# Antibody Fv variants against the bacterial CRISPR-associated endoribonuclease Cas2

Target sequence: MAADERLYFVAYDISSPKRWRRVFKTMHGYGEHVQLSVFQCRLSRMRYVELVTLLDDLINHKEDHIVLVDVGLADHVEPKVESLGKHIYTPVKREPVIV

Starting Fv, numbered sequentially along each chain: VH: EVQLQESGPSLVKPSQTLSLTCSVTGDSDTNTQWSWIRKFPGNKLEYMGYIIGFGLIVYHPSLKSRISITRDTSKNQYYLQLNSVTTEDTATYYCARGLGEYWGQGTSVTVSS VL: DIVLTQSPATLSVTPGDSVSLSCRASQSVNYYLHWYQQKSHESPRLLIKYADESLSGIPSRFSGSGSGTDFTLSINSVETEDFGMYFCQQRGTLPYTFGGGTKLEIK

All structures and outcomes here were computed, and none was confirmed by experiment.

## 1. Heavy Gln33Glu

With heavy Gln33Glu, the variant came out behind the starting design, the initial reference, in the prediction. In CDR-H1, Gln33 had hydrogen-bonded to target Asp56 and Asp57. Glutamate made a backbone hydrogen bond to Asp56 but placed a negative charge beside both aspartates, probably causing repulsion.

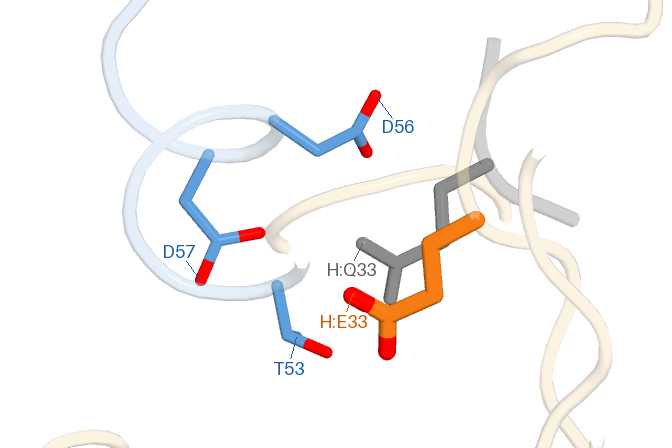
Heavy Gln33Glu near target Thr53, Asp56 and Asp57, with the old side chain gray, the new one orange and target residues blue. Dashes in these pictures mark polar contacts in a single prediction; the text goes by what most predictions agree on, which may be fewer bonds.

## 2. Light Arg91His

Light Arg91His was expected to be a weaker binder. Arg91 in CDR-L3 had formed a salt bridge with target Asp57, which the shorter, mostly neutral histidine would struggle to replace. The variant's pose was too uncertain to confirm this.

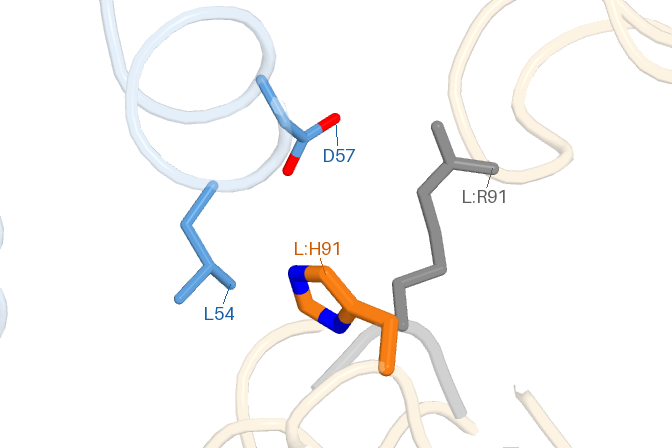
Light Arg91His with target Leu54 and Asp57.

## 3. Heavy Ile52Arg, heavy Leu99Val and light Tyr32His

Combining heavy Ile52Arg, heavy Leu99Val and light Tyr32His made the modelled interaction much weaker. Ile52 had rested against target Asp56 and Leu99 against Asp57, while Tyr32 had hydrogen-bonded to target Thr26 and contacted Leu54. No reliable pose emerged, and no single replacement could be blamed.

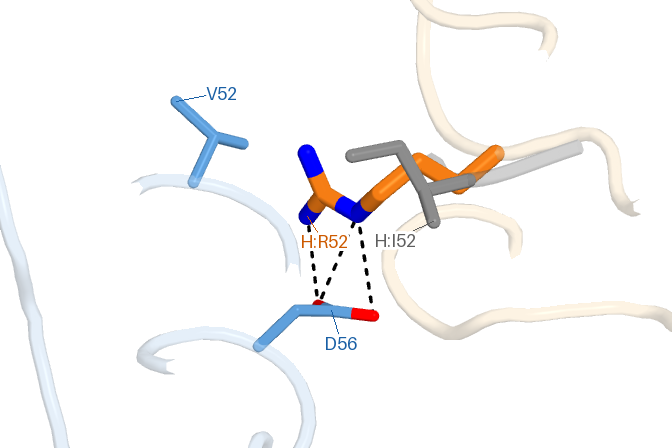
Heavy Ile52Arg with target Val52 and Asp56.

## 4. Light Glu53Gln

Light Glu53Gln fell far behind in the prediction. This CDR-L2 glutamate had formed salt bridges with target Lys18 and Arg22. Glutamine has a similar shape but no charge, so lost attraction was a likely cause, although the variant could not be placed with confidence.

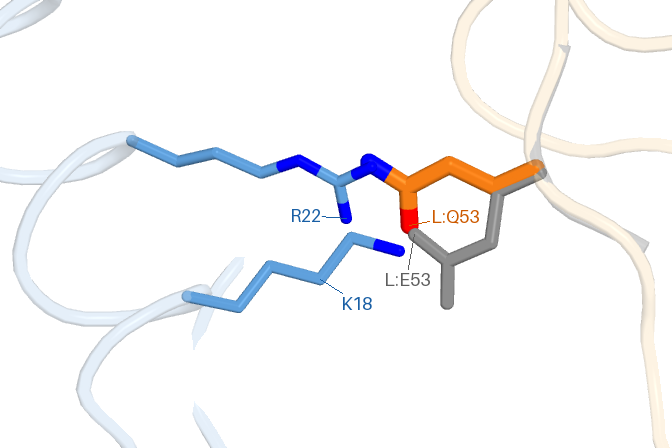
Light Glu53Gln, laid onto the reference's pose, with target Lys18 and Arg22.

## 5. Heavy Asn31Ser, Ile52Leu and Gly53Ser

The modelled interaction got stronger with heavy Asn31Ser, Ile52Leu and Gly53Ser, and this variant became the reference. In CDR-H2, Leu52 contacted target Thr53 as well as Asp56, and Ser53 hydrogen-bonded to Asp56 where glycine had made no lasting contact. Ser31 lacked Asn31's backbone hydrogen bond to target His61.

Elsewhere, light Leu94 gained a backbone hydrogen bond to target Glu50, while hydrogen bonds from heavy Gln33 to target Asp56 and from light Tyr50 to the target Leu58 backbone disappeared. A closer CDR-H2 fit may have helped, but the replacements were not tested separately.

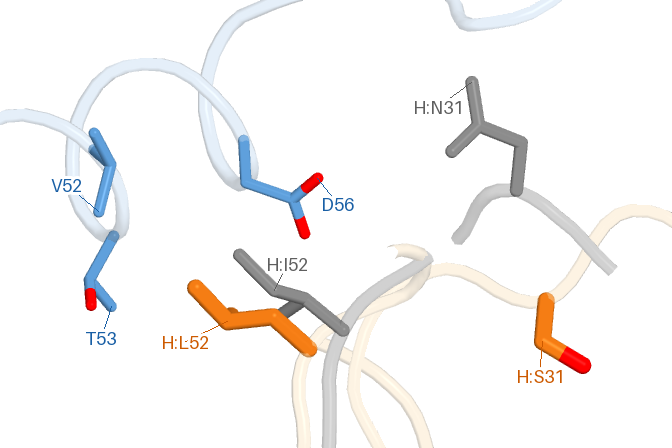
Heavy Ile52Leu and Asn31Ser with target Val52, Thr53 and Asp56.

## 6. Heavy Ser53His, light Tyr31Asp and light Leu94Lys

A much weaker binder was expected from heavy Ser53His, light Tyr31Asp and light Leu94Lys together. His53 lost the hydrogen bond to target Asp56, and Lys94 only grazed target Val49 and Glu50, where leucine had packed. Asp31 traded the ring's contacts with target Arg22 and Lys25 for a salt bridge to Arg22, which apparently could not offset the combined losses.

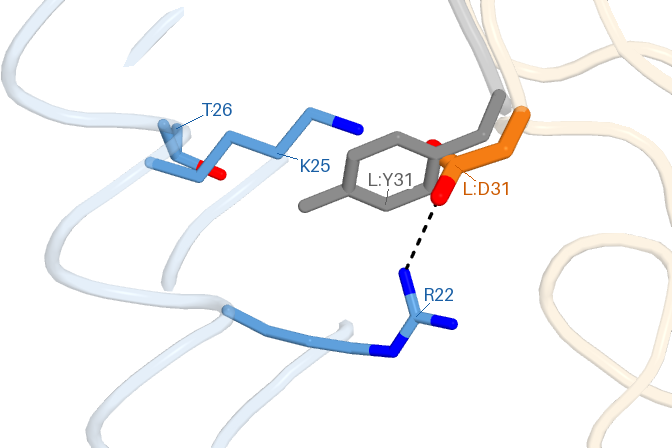
Light Tyr31Asp with target Arg22, Lys25 and Thr26.

## 7. Heavy Tyr50Thr, heavy Leu52Trp and light Arg91Val

The variant carrying heavy Tyr50Thr, heavy Leu52Trp and light Arg91Val came out behind in the prediction. Thr50 lost tyrosine's hold on target Thr53, and the bulky Trp52 lay against target Val52 and Thr53 instead of Thr53 and Asp56. Val91 could not form the salt bridge to target Asp57, which also lost heavy Gln33 and Leu99 as partners while gaining a hydrogen bond from light Tyr50. Disruption around Asp57 was one plausible cause.

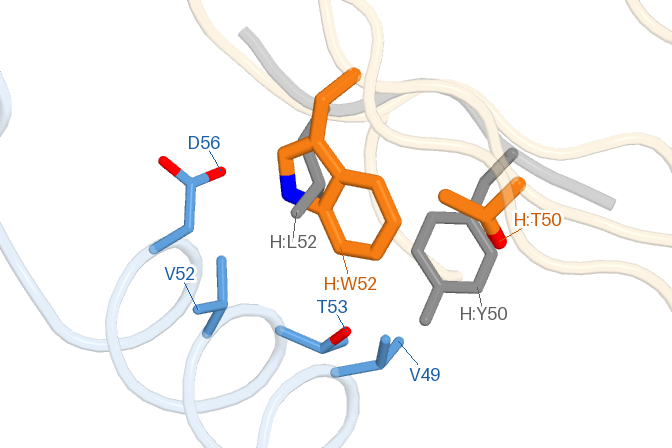
Heavy Leu52Trp and Tyr50Thr with target Val49, Val52, Thr53 and Asp56.

## 8. Light Tyr31Phe

Light Tyr31Phe came out ahead in the prediction and became the reference. The CDR-L1 ring still lay against target Arg22 and Lys25, whose long side chains offer hydrocarbon surface, but the hydrogen bond to the Arg22 backbone was gone. Light Glu53 also stopped packing against target Lys18. The hydroxyl was evidently dispensable, though the contacts did not explain the gain.

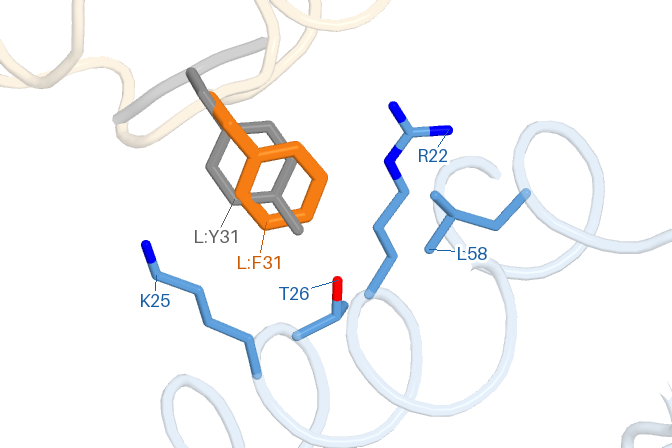
Light Tyr31Phe with target Arg22, Lys25, Thr26 and Leu58.

## 9. Heavy Thr32Leu

Heavy Thr32Leu left the modelled interaction about the same, and the reference stood. Thr32 had only brushed target Asp56 and His61. Leucine settled against His61, but heavy Phe54 lost contact with target Val52, possibly cancelling any benefit.

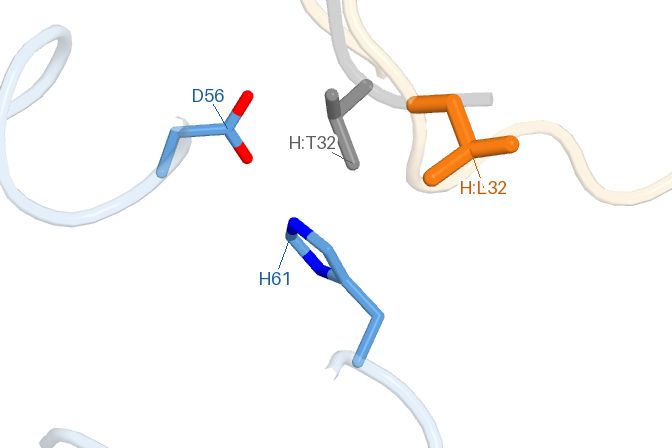
Heavy Thr32Leu with target Asp56 and His61.

## 10. Heavy Tyr50Thr

On its own, heavy Tyr50Thr finished level in the prediction and was not kept. The hydrogen bond and packing with target Thr53 vanished, as did contacts from light Asp52 to target Arg22 and light Leu94 to target Glu50. Heavy Leu52 and Ser53 engaged target Thr53 and Asp56, perhaps compensating. This suggested that variant 7 had suffered mainly from its other replacements.

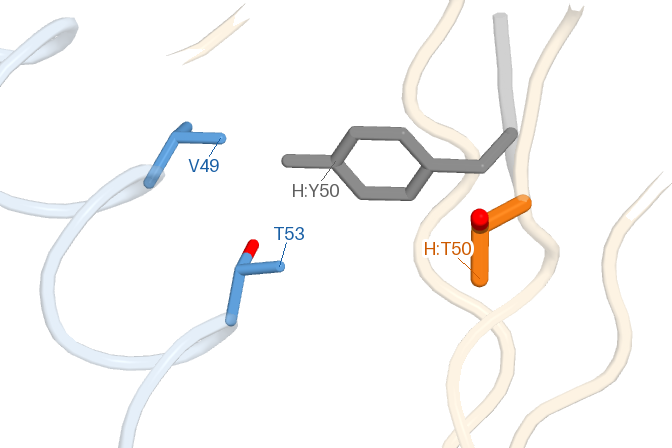
Heavy Tyr50Thr with target Val49 and Thr53.

## 11. Light Arg91Asp

With light Arg91Asp, the modelled interaction got much weaker. The salt bridge to target Asp57 gave way to neighbouring negative charges, and heavy Tyr50 lost its hydrogen bond to target Thr53. Repulsion on top of lost attraction would explain why aspartate cost more than histidine had.

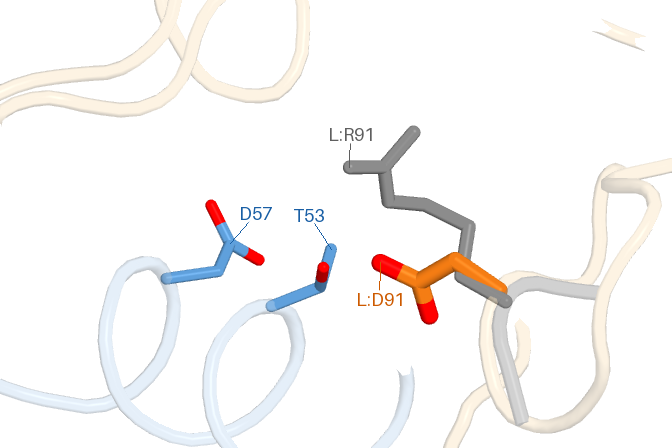
Light Arg91Asp with target Thr53 and Asp57.

## 12. Heavy Thr30Leu, light Tyr32Pro and light Tyr50Lys

Together, heavy Thr30Leu, light Tyr32Pro and light Tyr50Lys were expected to give a far weaker binder. Heavy position 30 made no steady contact either way. Pro32 lost tyrosine's contacts with target Thr26 and Leu54. Lys50 gave up target Leu58 and the Asp57 backbone while bringing a positive charge against Arg22. Heavy Gln33 and Leu99 also released target Asp57. The light-chain replacements seemed the likelier causes, though neither was isolated.

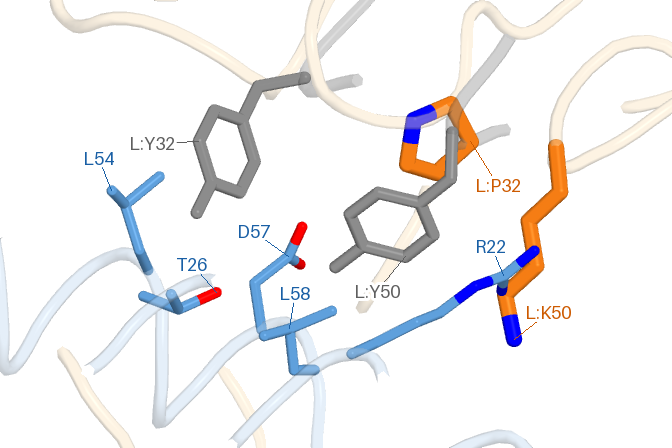
Light Tyr50Lys and Tyr32Pro with target Arg22, Thr26, Leu54, Asp57 and Leu58.

## 13. Heavy Val58Ala, light Asn30Asp and light Glu53Gln

Heavy Val58Ala with light Asn30Asp and Glu53Gln came out behind in the prediction. Ala58, like valine, scarcely reached target Val49. Asp30 turned a hydrogen bond with target Lys25 into a salt bridge, while Gln53 reduced the salt bridge with target Arg22 to a hydrogen bond. The setback was smaller than in variant 4, perhaps through compensation by Asp30, but the reference also differed.

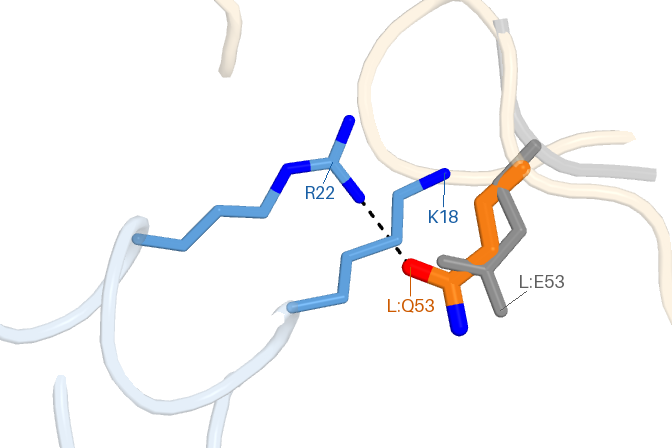
Light Glu53Gln with target Lys18 and Arg22.

## 14. Light Phe31Tyr, Tyr32Phe and Leu94Ile

The modelled interaction got weaker with light Phe31Tyr, Tyr32Phe and Leu94Ile. Tyr31 regained its hydrogen bond to the target Arg22 backbone but no longer lay against Lys25. Phe32 kept target Leu54 and lost Thr26, and Ile94 contacted target Val49 and Glu50 without leucine's backbone hydrogen bond. Undoing variant 8 probably contributed, leaving the cost of the other replacements unclear.

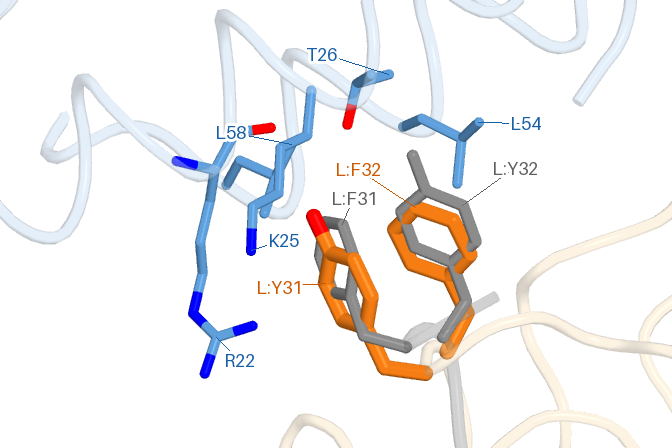
Light Phe31Tyr and Tyr32Phe with target Arg22, Lys25, Thr26, Leu54 and Leu58.

## 15. Heavy Thr32His, heavy Val58Ala and light Glu53Arg

The combination of heavy Thr32His, heavy Val58Ala and light Glu53Arg landed far behind in the prediction. His32 made no lasting contact, and Ala58 remained at the fringe of target Val49. Arg53 replaced the salt bridge to target Arg22 with a pairing of positive charges. That reversal was the likeliest cause, consistent with both Glu53Gln variants.

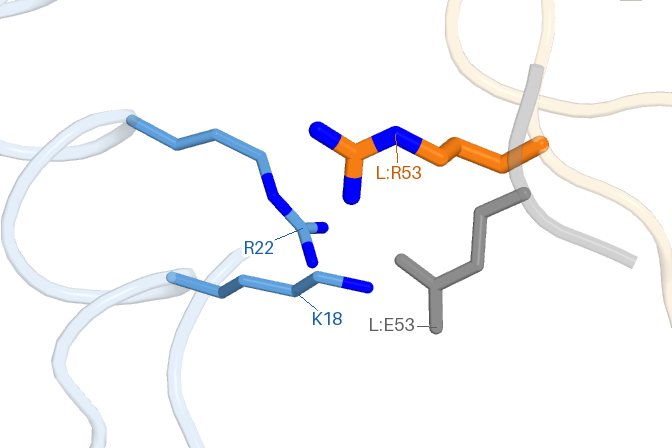
Light Glu53Arg with target Lys18 and Arg22.

## 16. Light Tyr96Lys

Light Tyr96Lys was expected to be a stronger binder and became the reference. The CDR-L3 tyrosine had packed against target Thr53, which lysine only skimmed. Heavy Leu52 and Ser53 gained contacts with target Thr53 and Asp56, while heavy Leu56 left target Val49 and light Asp52 lost its salt bridge to target Arg22.

Those gains had also appeared in variants 10 to 12, so the contacts did not explain the result. A positive charge may have suited this acidic part of the target, although Lys96 formed no salt bridge.

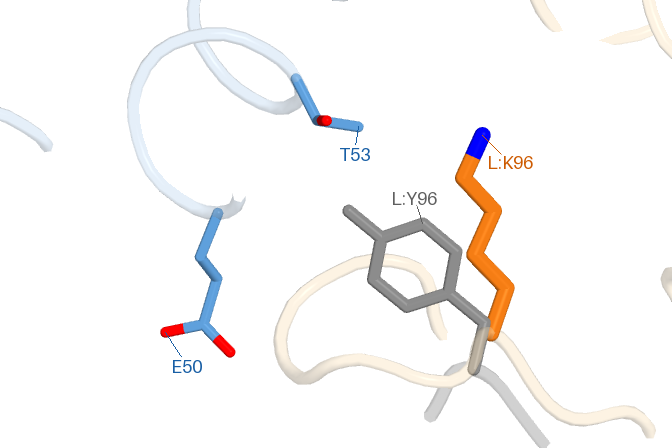
Light Tyr96Lys with target Glu50 and Thr53.

## 17. Heavy Thr32Asn

Heavy Thr32Asn made no real difference to the modelled interaction and was not kept. Asparagine, like threonine, only brushed target His61, suggesting along with variant 9 that this position contributed little.

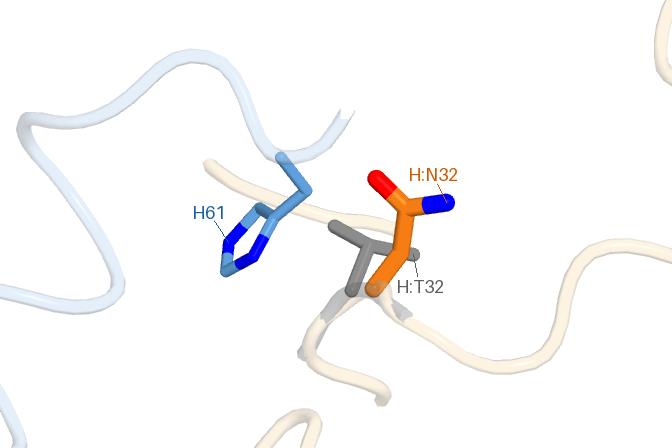
Heavy Thr32Asn with target His61.

## 18. Light Tyr32Met

Light Tyr32Met came out behind in the prediction. Methionine kept target Leu54 and reached Leu58, but lost the hydrogen bond and packing with Thr26. Extra hydrophobic contact apparently could not replace a ring bearing a hydroxyl.

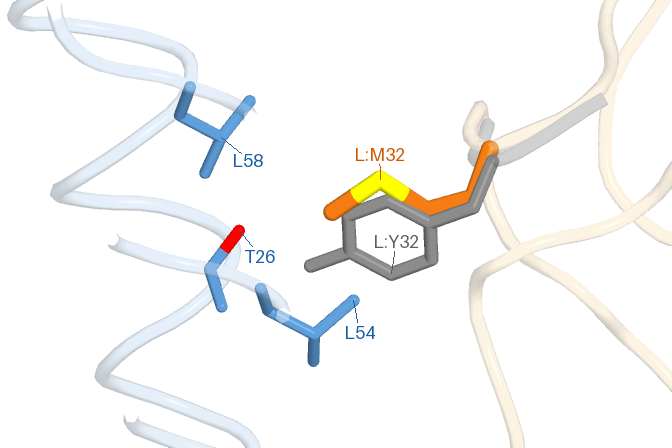
Light Tyr32Met with target Thr26, Leu54 and Leu58.

## The resulting design and what the predictions favored

Variant 16 was the best overall, carrying heavy Asn31Ser, Ile52Leu and Gly53Ser with light Tyr31Phe and Tyr96Lys. It came out far ahead of the start in the prediction, with a confidently modelled interface.

Final Fv: VH: EVQLQESGPSLVKPSQTLSLTCSVTGDSDTSTQWSWIRKFPGNKLEYMGYILSFGLIVYHPSLKSRISITRDTSKNQYYLQLNSVTTEDTATYYCARGLGEYWGQGTSVTVSS VL: DIVLTQSPATLSVTPGDSVSLSCRASQSVNFYLHWYQQKSHESPRLLIKYADESLSGIPSRFSGSGSGTDFTLSINSVETEDFGMYFCQQRGTLPKTFGGGTKLEIK

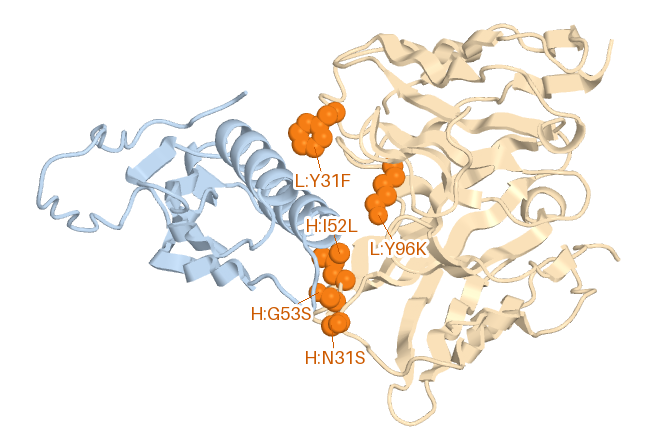
The final complex, with the target pale blue, the binder pale orange and side chains that differ from the start as orange spheres.

The predictions favored matching the target's oppositely charged patches. Target Asp56 and Asp57 suited light Arg91 and the neutral hydrogen-bond donor heavy Gln33, while target Arg22 suited the acidic light Glu53. Heavy Leu52 and Ser53, introduced together with Ser31, supplied packing and hydrogen bonding around target Thr53 and Asp56.

Light-chain aromatics carried much of the remaining interface: Phe31 against target Arg22 and Lys25, Tyr32 spanning target Thr26 and Leu54, and Tyr50 against target Arg22 and Leu58. Lysine was preferred over tyrosine at light 96, for unclear reasons. Heavy 32 tolerated leucine or asparagine, and heavy 50 tolerated threonine.

The changes to avoid were acids at heavy 33 or light 91, loss of the charge at light 91 or 53, and removal of light Tyr32. Positive charges facing target Arg22 also looked unfavorable, though they were tried only alongside other replacements.